Reading an antibody interface on Evasin P672

How should an antibody meet a surface where aromatic rings and prolines lie among charged side chains and exposed backbone? Burying the first kind of group costs little, but burying the others strips away water that must be replaced by a suitable partner. That is the problem posed by this site on Evasin P672, from the tick Rhipicephalus pulchellus.

Target sequence: VCEVSEQEGVGEDNATEDEDYEDFFKPVTCYFANSTVGPLRPPNCTVVCTNNTAWWNDTKSDGGHCYSEYRPEKRTHSREIYNCTIGVCGNGTCIANHTYADCW

Starting antibody Fv: VH: QVQLVQSGAEVKKPGASVKVSCKASGYPFYNYYINWVRQAPGQGLEWMGEIDSLIGYTYYDEKFQGRVTMTRDTSISTAYMELSRLRSDDTAVYYCARRLIFQPPGFDYWGQGTTVTVSS VL: DIQMTQSPSFLSASVGDRVTITCRASQSISDELAWYQQKPEKAPKRLIYKASNLDSGVPSRFSGSGSGTEFTLTISSLQPEDFATYYCQQYYDYTRTFGQGTKLEIK

Predicted starting complex, target first:
């Protein structure tokens, strides 16, 4: 999970230039699939994250919730709803546990 | 580094078909839809449809329904767009572009484009 | 289909100018709009997603705003490399329609 906590620490005098050090603690967004059982990682257990300046891949080799397969269920004008086969990441791959959830 | 590399330019006669390929590398192909967008000379961008790289599910714009077929081969990370019964107004540059299946919005990487010319 | 209408279709401006391009949707699309830049003989490049979020590596002189039916792309101080054609795209529904484009030329 790509989260940045508020920085706590001792106040320190620094010689930082006039340069505006913009949004030092920029919000991080990681793109999981949404589901009725929470966020899911894709089959390679790697999500794409961004802080509006950079992007990177975030891999959870073990323990993350994931989908191993999915199939369309219903199309709306604004969203496709899928049925996802749920699993847990093991050695960087989604291992199905024979459960299913709606995902989007 | 993410790349989408398309097949080369094609010249076709009216009534023929064309099949353009889009080979992906540098990312997990099955996490993304491949979208196809075309651009006629001097014109804007026109969305044609998309294919889910993992399961092969497709959505086509109504304008192309019945003439377009999108497929993919996950073993070589390649998507295909075939347009049949070509007409002169199908002359355009055809692009592939990717988006995440579940999010995020829009198309973050595009192929270099494939010029298809339809003339008698 | 959701129609996307850009204005102006053509804009002439000088380096250093502030320019604004607008995009109107035929129905509300919430904030599900992206902006693309396309230079001659190149594929489009995404600049902005979700109406206002700058894509990675896009200079801060670019900004986007709006929701519902009206959206703007602003370039605060034009640079030589910004002369290009700009497209908006809705992704609110599966048809993902584009605006007709705005060609930005050097004056």
């Amino acid at each position: 999970v790509c989260e940045v906590s508020e920085q706590e620490g001792v106040g320190e005098d620094n010689a930082t230039e006039d340069e505006d050090y913009e949004d030092f603690f920029k919000p991080v967004t990681c793109y999981f699939a949404n589901s009725t059982v929470g966020p899911l990682r894709p089959p390679n257990c790697t999500v794409v994250c961004t802080n509006n300046t950079a992007w990177w891949n975030d891999t959870k080799s073990d323990g993350g919730h994931c989908y191993s397969e999915y199939r369309p269920e219903k199309r709306t004008h604004s969203r496709e709803i899928y049925n996802c086969t749920i699993g847990v990441c093991g050695n960087g791959t989604c291992i199905a546990n024979h459960t299913y959830a709606d995902c989007w | 580094q993410v790349q989408l590399v398309q097949s080369g330019a094609e010249v076709k006669k009216p009534g023929a078909s064309v099949k353009v390929s889009c080979k992906a590398s540098g990312y997990p192909f099955y996490n993304y839809y491949i979208n196809w967008v075309r651009q006629a000379p001097g014109q804007g961008l026109e969305w044609m449809g998309e294919i889910d790289s993992l399961i092969g599910y497709t959505y086509y714009d109504e304008k192309f329904q019945g003439r377009v077929t999108m497929t993919r081969d996950t073993s070589i990370s390649t998507a295909y767009m075939e347009l049949s019964r070509l007409r002169s107004d199908d002359t355009a540059v055809y692009y592939c572009a990717r988006r995440l299946i579940f999010q995020p919005p829009g198309f973050d990487y595009w192929g270099q484009g494939t010029t298809v010319t339809v003339s008698s | 289909d959701i129609q996307m209408t850009q204005s102006p279709s053509f804009l002439s401006a000088s380096v250093g100018d502030r320019v604004t391009i607008t995009c109107r949707a035929s129905q509300s699309i919430s904030d599900e709009l992206a902006w693309y830049q396309q230079k001659p003989e190149k594929a489009p490049k995404r600049l902005i997603y979700k109406a206002s979020n700058l894509d990675s590596g896009v200079p801060s002189r670019f900004s986007g705003s709006g929701s519902g039916t009206e959206f703007t792309l602003t370039i605060s101080s034009l640079q030589p490399e910004d002369f290009a054609t700009y497209y908006c795209q809705q992704y609110y529904d599966y048809t993902r329609t584009f605006g007709q484009g705005t060609k930005l030329e050097i004056k």

Every structure and outcome here is computed, and none is measured. Numbering is sequential along each chain. Binder residues carry VH or VL, and all others belong to the target. Each mutant is made from the incumbent, the best design so far, and compared with it.

Are VH p.Ile55Asp and VL p.Tyr92Thr predicted to make the binder stickier? VH Ile55, in CDR-H2, rests against Tyr70, and VL Tyr92, in CDR-L3, against Ser78.

Result: No, it is predicted to be less sticky, so the starting design stays. The mutant cannot be placed reliably, though putting a charge against the Tyr70 ring may be costly.

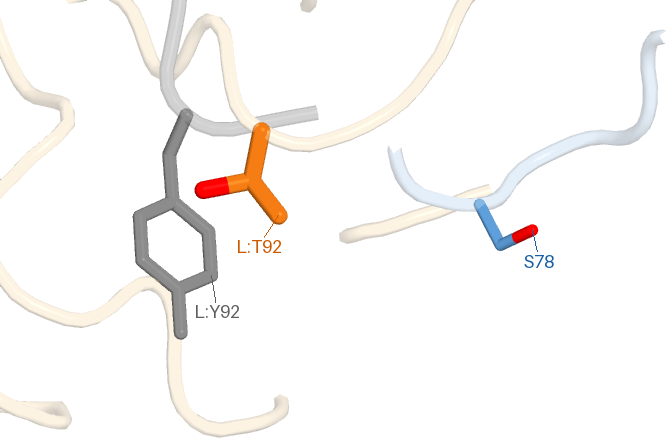
VL p.Tyr92Thr beside Ser78, with the old side chain gray, the new one orange and target residues blue. Throughout, dashed lines are the polar contacts of just the one model drawn; some don't hold up in repeat predictions, and the text doesn't count them.

Could VH p.Tyr57Asp and VL p.Tyr94Glu give a tighter modelled hold? VH Tyr57, in CDR-H2, lies on Pro72, and VL Tyr94, in CDR-L3, lies along Arg75.

Result: No, the modelled hold is looser, and the incumbent stays. The new geometry is uncertain, but small carboxylates plausibly cannot replace the broad contact of rings.

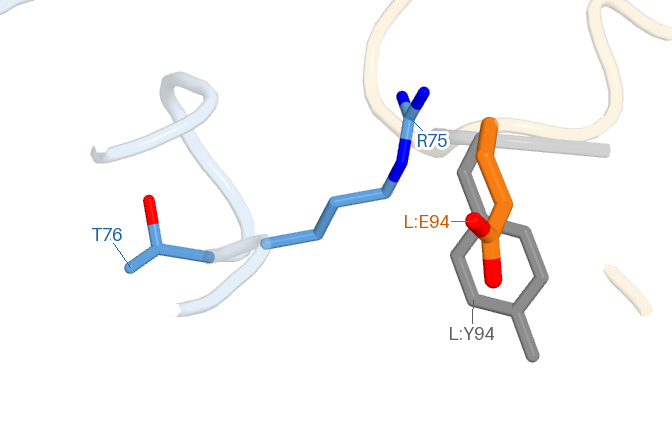
VL p.Tyr94Glu with Arg75 and Thr76.

Do VH p.Pro104Met and VL p.Asp93Gln tend to improve or spoil computed binding? VH Pro104, in CDR-H3, sits against Tyr31, while VL Asp93, in CDR-L3, grazes His77.

Result: They seem to do neither in the prediction, and are not kept. No dependable structure emerges to explain why.

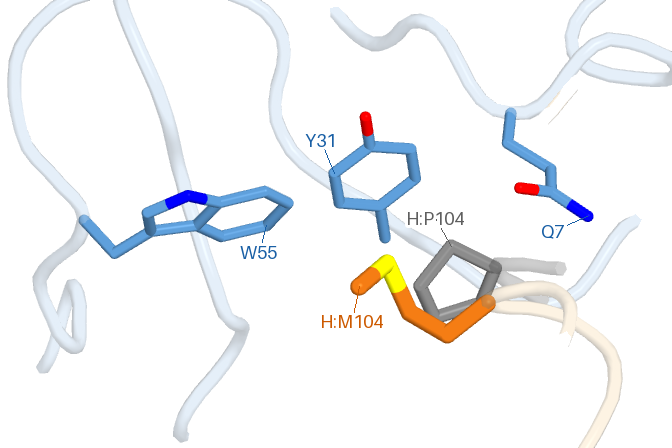
VH p.Pro104Met with Gln7, Tyr31 and Trp55.

Which is predicted to bind more strongly, the incumbent or a mutant with VH p.Tyr59Glu and VL p.Tyr92Leu? VH Tyr59, in CDR-H2, contacts Arg75 and hydrogen-bonds to Glu80, and VL Tyr92 touches Ser78.

Result: Probably the incumbent, by prediction, so it stays. The mutant's placement is unresolved, but a glutamate near Glu80 could be repelled.

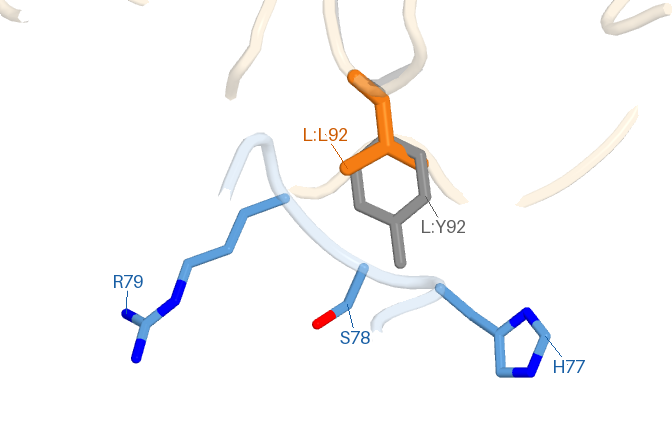
VL p.Tyr92Leu with His77, Ser78 and Arg79, the old binder overlaid on the new pose.

Are VH p.Ile55Gln and VH p.Pro104Gly expected to make the binder stickier? The old side chains offer nonpolar contact to Tyr70 and Tyr31, respectively.

Result: Yes, it is predicted to be stickier, and both edits carry forward. VH Gln55 still lies against Tyr70 and adds a hydrogen bond to its backbone, while VH Gly104 makes no lasting contact. The binder shifts, bringing VH Leu100 onto Val48, VH Pro105 onto Tyr31 and VL Glu32 into a salt bridge with Arg79. The new bond, a freer loop or both may be responsible.

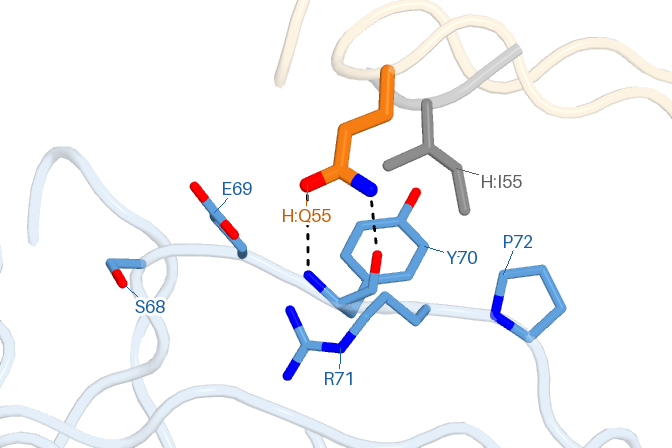
VH p.Ile55Gln with the target stretch from Ser68 to Pro72.

Could VH p.Gln55Leu and VH p.Gln103Pro tighten the predicted hold? VH Gln55 bonds to the Tyr70 backbone, and VH Gln103, in CDR-H3, to Arg79.

Result: No, the computed hold is slightly looser, and the incumbent stays. VH Leu55 touches Tyr70 and VH Pro103 meets Phe32, but both hydrogen bonds vanish. Added packing, including VH Phe102 against Cys84 and Cys103, may partly compensate.

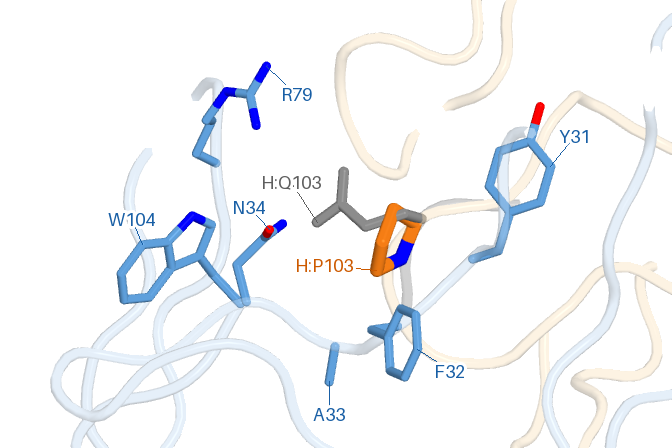
VH p.Gln103Pro with nearby residues including Phe32, Arg79 and Trp104.

Would VH p.Tyr59Val and VH p.Leu100Met improve or spoil modelled binding? In this incumbent, VH Tyr59 spans Arg75, Glu80 and Tyr82, hydrogen-bonding to the last. VH Leu100, in CDR-H3, covers Tyr31 and Val48.

Result: They tend to spoil predicted binding and are dropped. VH Met100 keeps the same partners, whereas VH Val59 only brushes Glu80. Losing the tyrosine's reach and hydroxyl is the likelier cause.

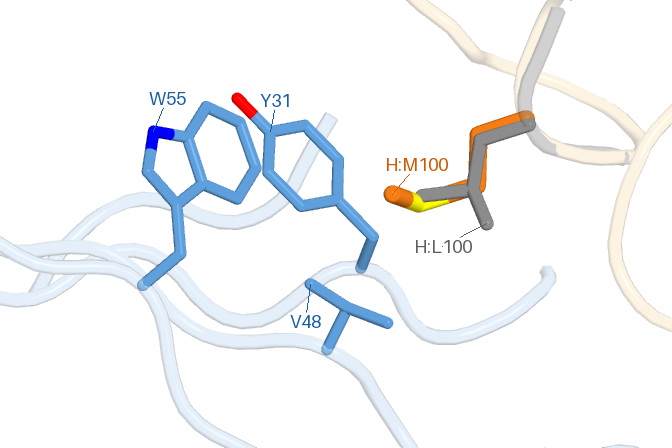
VH p.Leu100Met with Tyr31, Val48 and Trp55.

How does a mutant with VH p.Asn31Ile and VH p.Gln55Tyr rank against the incumbent? VH Asn31, in CDR-H1, skims Pro42, Asn44 and Thr46, and VH Gln55 holds the Tyr70 backbone.

Result: The incumbent is predicted to bind more strongly and remains. VH Ile31 meets Pro42. VH Tyr55 lies against Glu69 and Tyr70 but bonds to the Ser68 backbone instead, and VH Ile101 loses Tyr70. The larger ring may disturb the fit there.

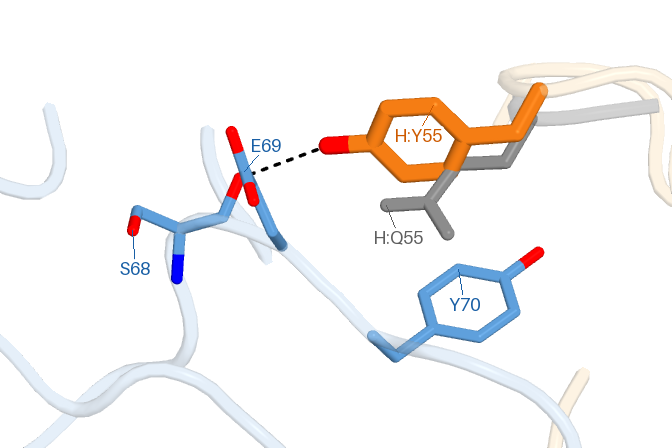
VH p.Gln55Tyr with Ser68, Glu69 and Tyr70.

Are VH p.Tyr59Asp and VH p.Gln103Leu predicted to make the binder stickier? VH Tyr59 engages Arg75, Glu80 and Tyr82, and VH Gln103 hydrogen-bonds to Arg79.

Result: No, it is modelled as less sticky, and neither edit is kept. VH Asp59 finds no stable partner, VH Leu103 meets Trp104, and VL Glu32 loses its bridge to Arg79. A new salt bridge from VH Arg99 to Glu80 apparently fails to offset the losses.

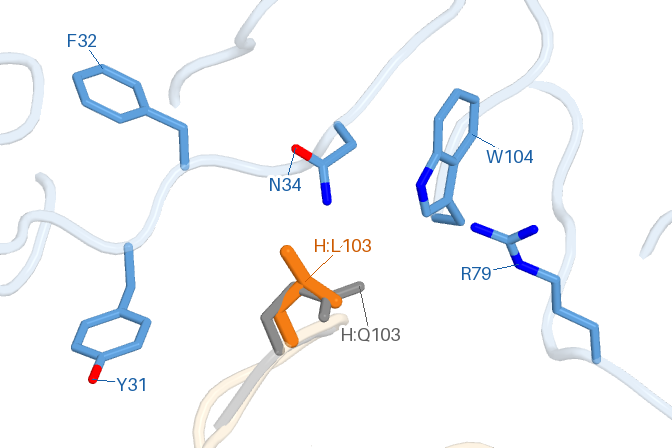
VH p.Gln103Leu with nearby residues including Phe32, Arg79 and Trp104.

Could VH p.Tyr33Arg and VH p.Leu54Phe give a tighter computed hold? VH Tyr33, in CDR-H1, only just reaches Tyr70 and Tyr82, and VH Leu54, in CDR-H2, rests on Pro43.

Result: Yes, the predicted hold is far tighter, and this mutant becomes the incumbent. VH Arg33 hydrogen-bonds to Tyr82, and VH Phe54 spreads over Pro43, Ser68, Glu69 and Tyr70. VL Asp55 gains a bond to Trp55, though the VL Glu32 salt bridge goes. Arginine's polar reach and the ring's wider coverage could each contribute.

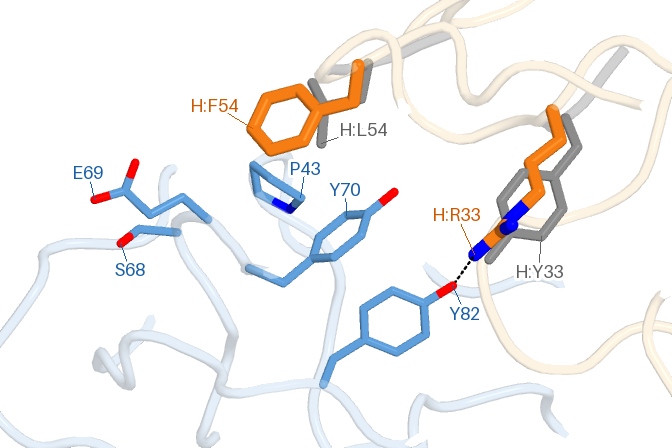
VH p.Leu54Phe and VH p.Tyr33Arg with Pro43, Ser68, Glu69, Tyr70 and Tyr82.

Do VH p.Pro28Phe and VH p.Phe54Asn tend to improve or spoil predicted binding? VH Pro28, in CDR-H1, grazes Asn44, while VH Phe54 covers Pro43 and Ser68 through Tyr70.

Result: They tend to improve computed binding, and both carry forward. VH Phe28 settles against Thr46, and VH Asn54 keeps only Tyr70. Broad coverage from VH position 54 thus seems dispensable, perhaps because the new ring compensates.

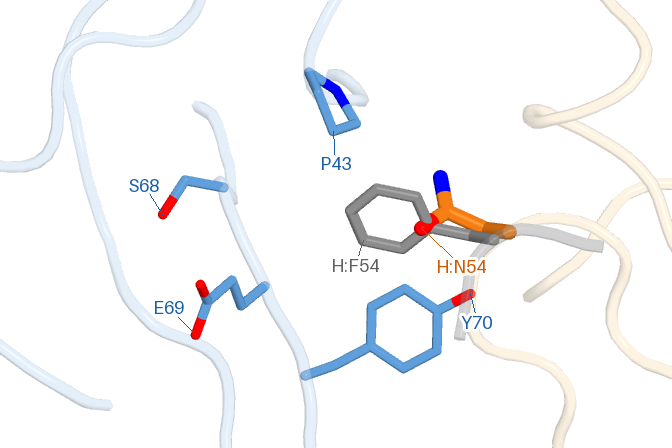
VH p.Phe54Asn with Pro43, Ser68, Glu69 and Tyr70.

Which is expected to bind more strongly, the incumbent or a mutant with VH p.Phe28Pro and VH p.Gln55Ile? VH Phe28 contacts Thr46, and VH Gln55 bonds to the Tyr70 backbone.

Result: The incumbent is predicted to be far stronger and stays. VH Pro28 has no steady partner, and VH Ile55 touches Tyr70 and Pro72 without the bond. VH Asn31 also releases Pro42 and Asn44, and VH Asn54 releases Tyr70, suggesting that both loops lose their seating.

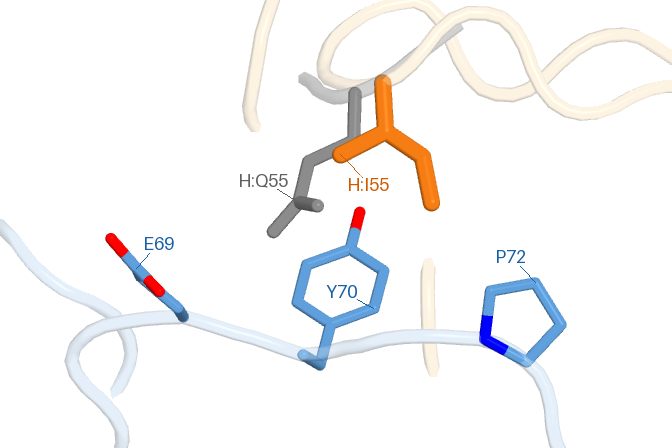
VH p.Gln55Ile with Glu69, Tyr70 and Pro72.

Are VL p.Glu32Asp and VL p.Tyr94Lys predicted to make the binder stickier? VL Glu32, in CDR-L1, now has no consistent contact, while VL Tyr94 lies along Arg75 and hydrogen-bonds to it.

Result: No, it is expected to be less sticky, and the incumbent stays. VL Asp32 remains unengaged, and VL Lys94 meets Glu80 instead of Arg75. VH Tyr59 loses its packing with Glu80 and its bond to Tyr82, so the lysine may be unsettling a shared patch.

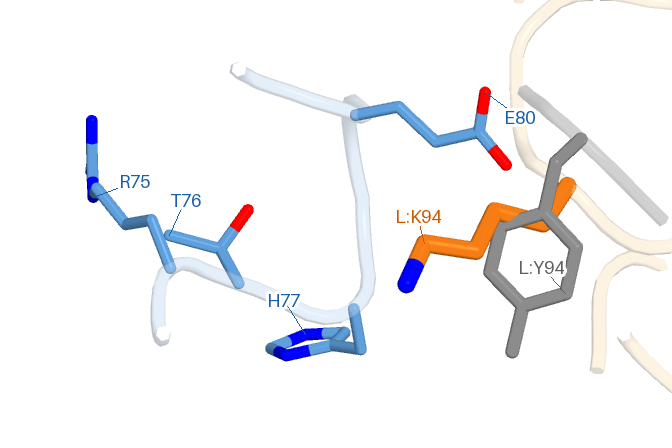
VL p.Tyr94Lys with Arg75, Thr76, His77 and Glu80.

Could VH p.Tyr57Asp and VH p.Pro105Phe tighten the predicted hold? VH Tyr57 runs along Tyr70, Arg71 and Pro72, bonding to the Tyr70 backbone. VH Pro105, in CDR-H3, nestles against Tyr31 and Trp55.

Result: No, the modelled hold is far looser, and both edits are dropped. VH Asp57 retains only Pro72, and VH Phe105 only Tyr31. The binder shifts, and VH Asn31 loses Pro42 and Asn44. Either the missing tyrosine or the added bulk could be responsible.

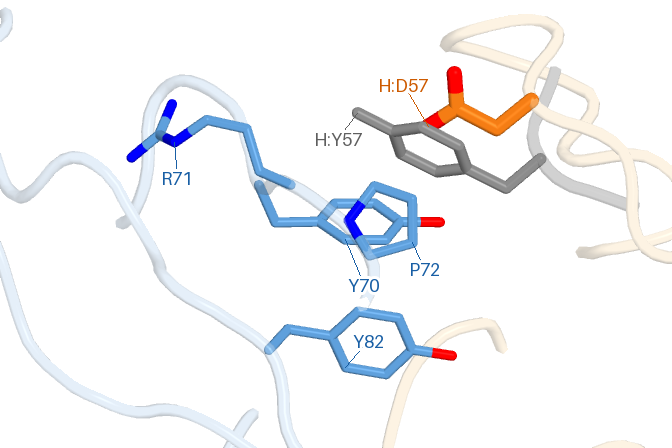
VH p.Tyr57Asp with Tyr70, Arg71, Pro72 and Tyr82.

The best design overall carries VH p.Pro28Phe, p.Tyr33Arg, p.Leu54Asn, p.Ile55Gln and p.Pro104Gly, with VL unchanged. It is predicted to bind far better than the start, through a confidently modelled interface.

Final sequence: VH: QVQLVQSGAEVKKPGASVKVSCKASGYFFYNYRINWVRQAPGQGLEWMGEIDSNQGYTYYDEKFQGRVTMTRDTSISTAYMELSRLRSDDTAVYYCARRLIFQGPGFDYWGQGTTVTVSS VL: DIQMTQSPSFLSASVGDRVTITCRASQSISDELAWYQQKPEKAPKRLIYKASNLDSGVPSRFSGSGSGTEFTLTISSLQPEDFATYYCQQYYDYTRTFGQGTKLEIK

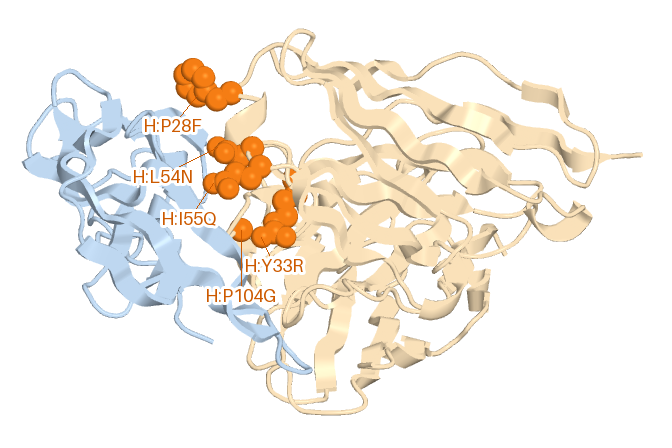
The final complex, with the target pale blue, the binder pale orange and side chains that differ from the start as orange spheres.

The predictions favor a binder that surrounds Tyr70 with both packing and hydrogen bonds. VH Gln55 and VH Tyr57 bond to its backbone and VH Asp52 to its side chain, while VH Asn54 and VH Ile101 lie against it. In CDR-H3, nonpolar side chains carry the contact: VH Phe102 sits among Tyr67, Tyr70, Tyr82 and Trp104, and VH Leu100 and VH Pro105 cover Tyr31, with glycine at VH position 104.

Around Arg75, Glu80 and Tyr82, the favored side chains are long and able to hydrogen-bond, namely VH Arg33, VH Tyr59 and VL Tyr94. Near Thr46 and Asn44, they are an aromatic VH Phe28 and a polar VH Asn31. The predictions disfavor trading the tyrosines at VH 57, VH 59 and VL 94 for short or charged residues, or giving up the glutamine at VH 55. Because every mutant pairs its edits, these preferences for single positions remain inferences.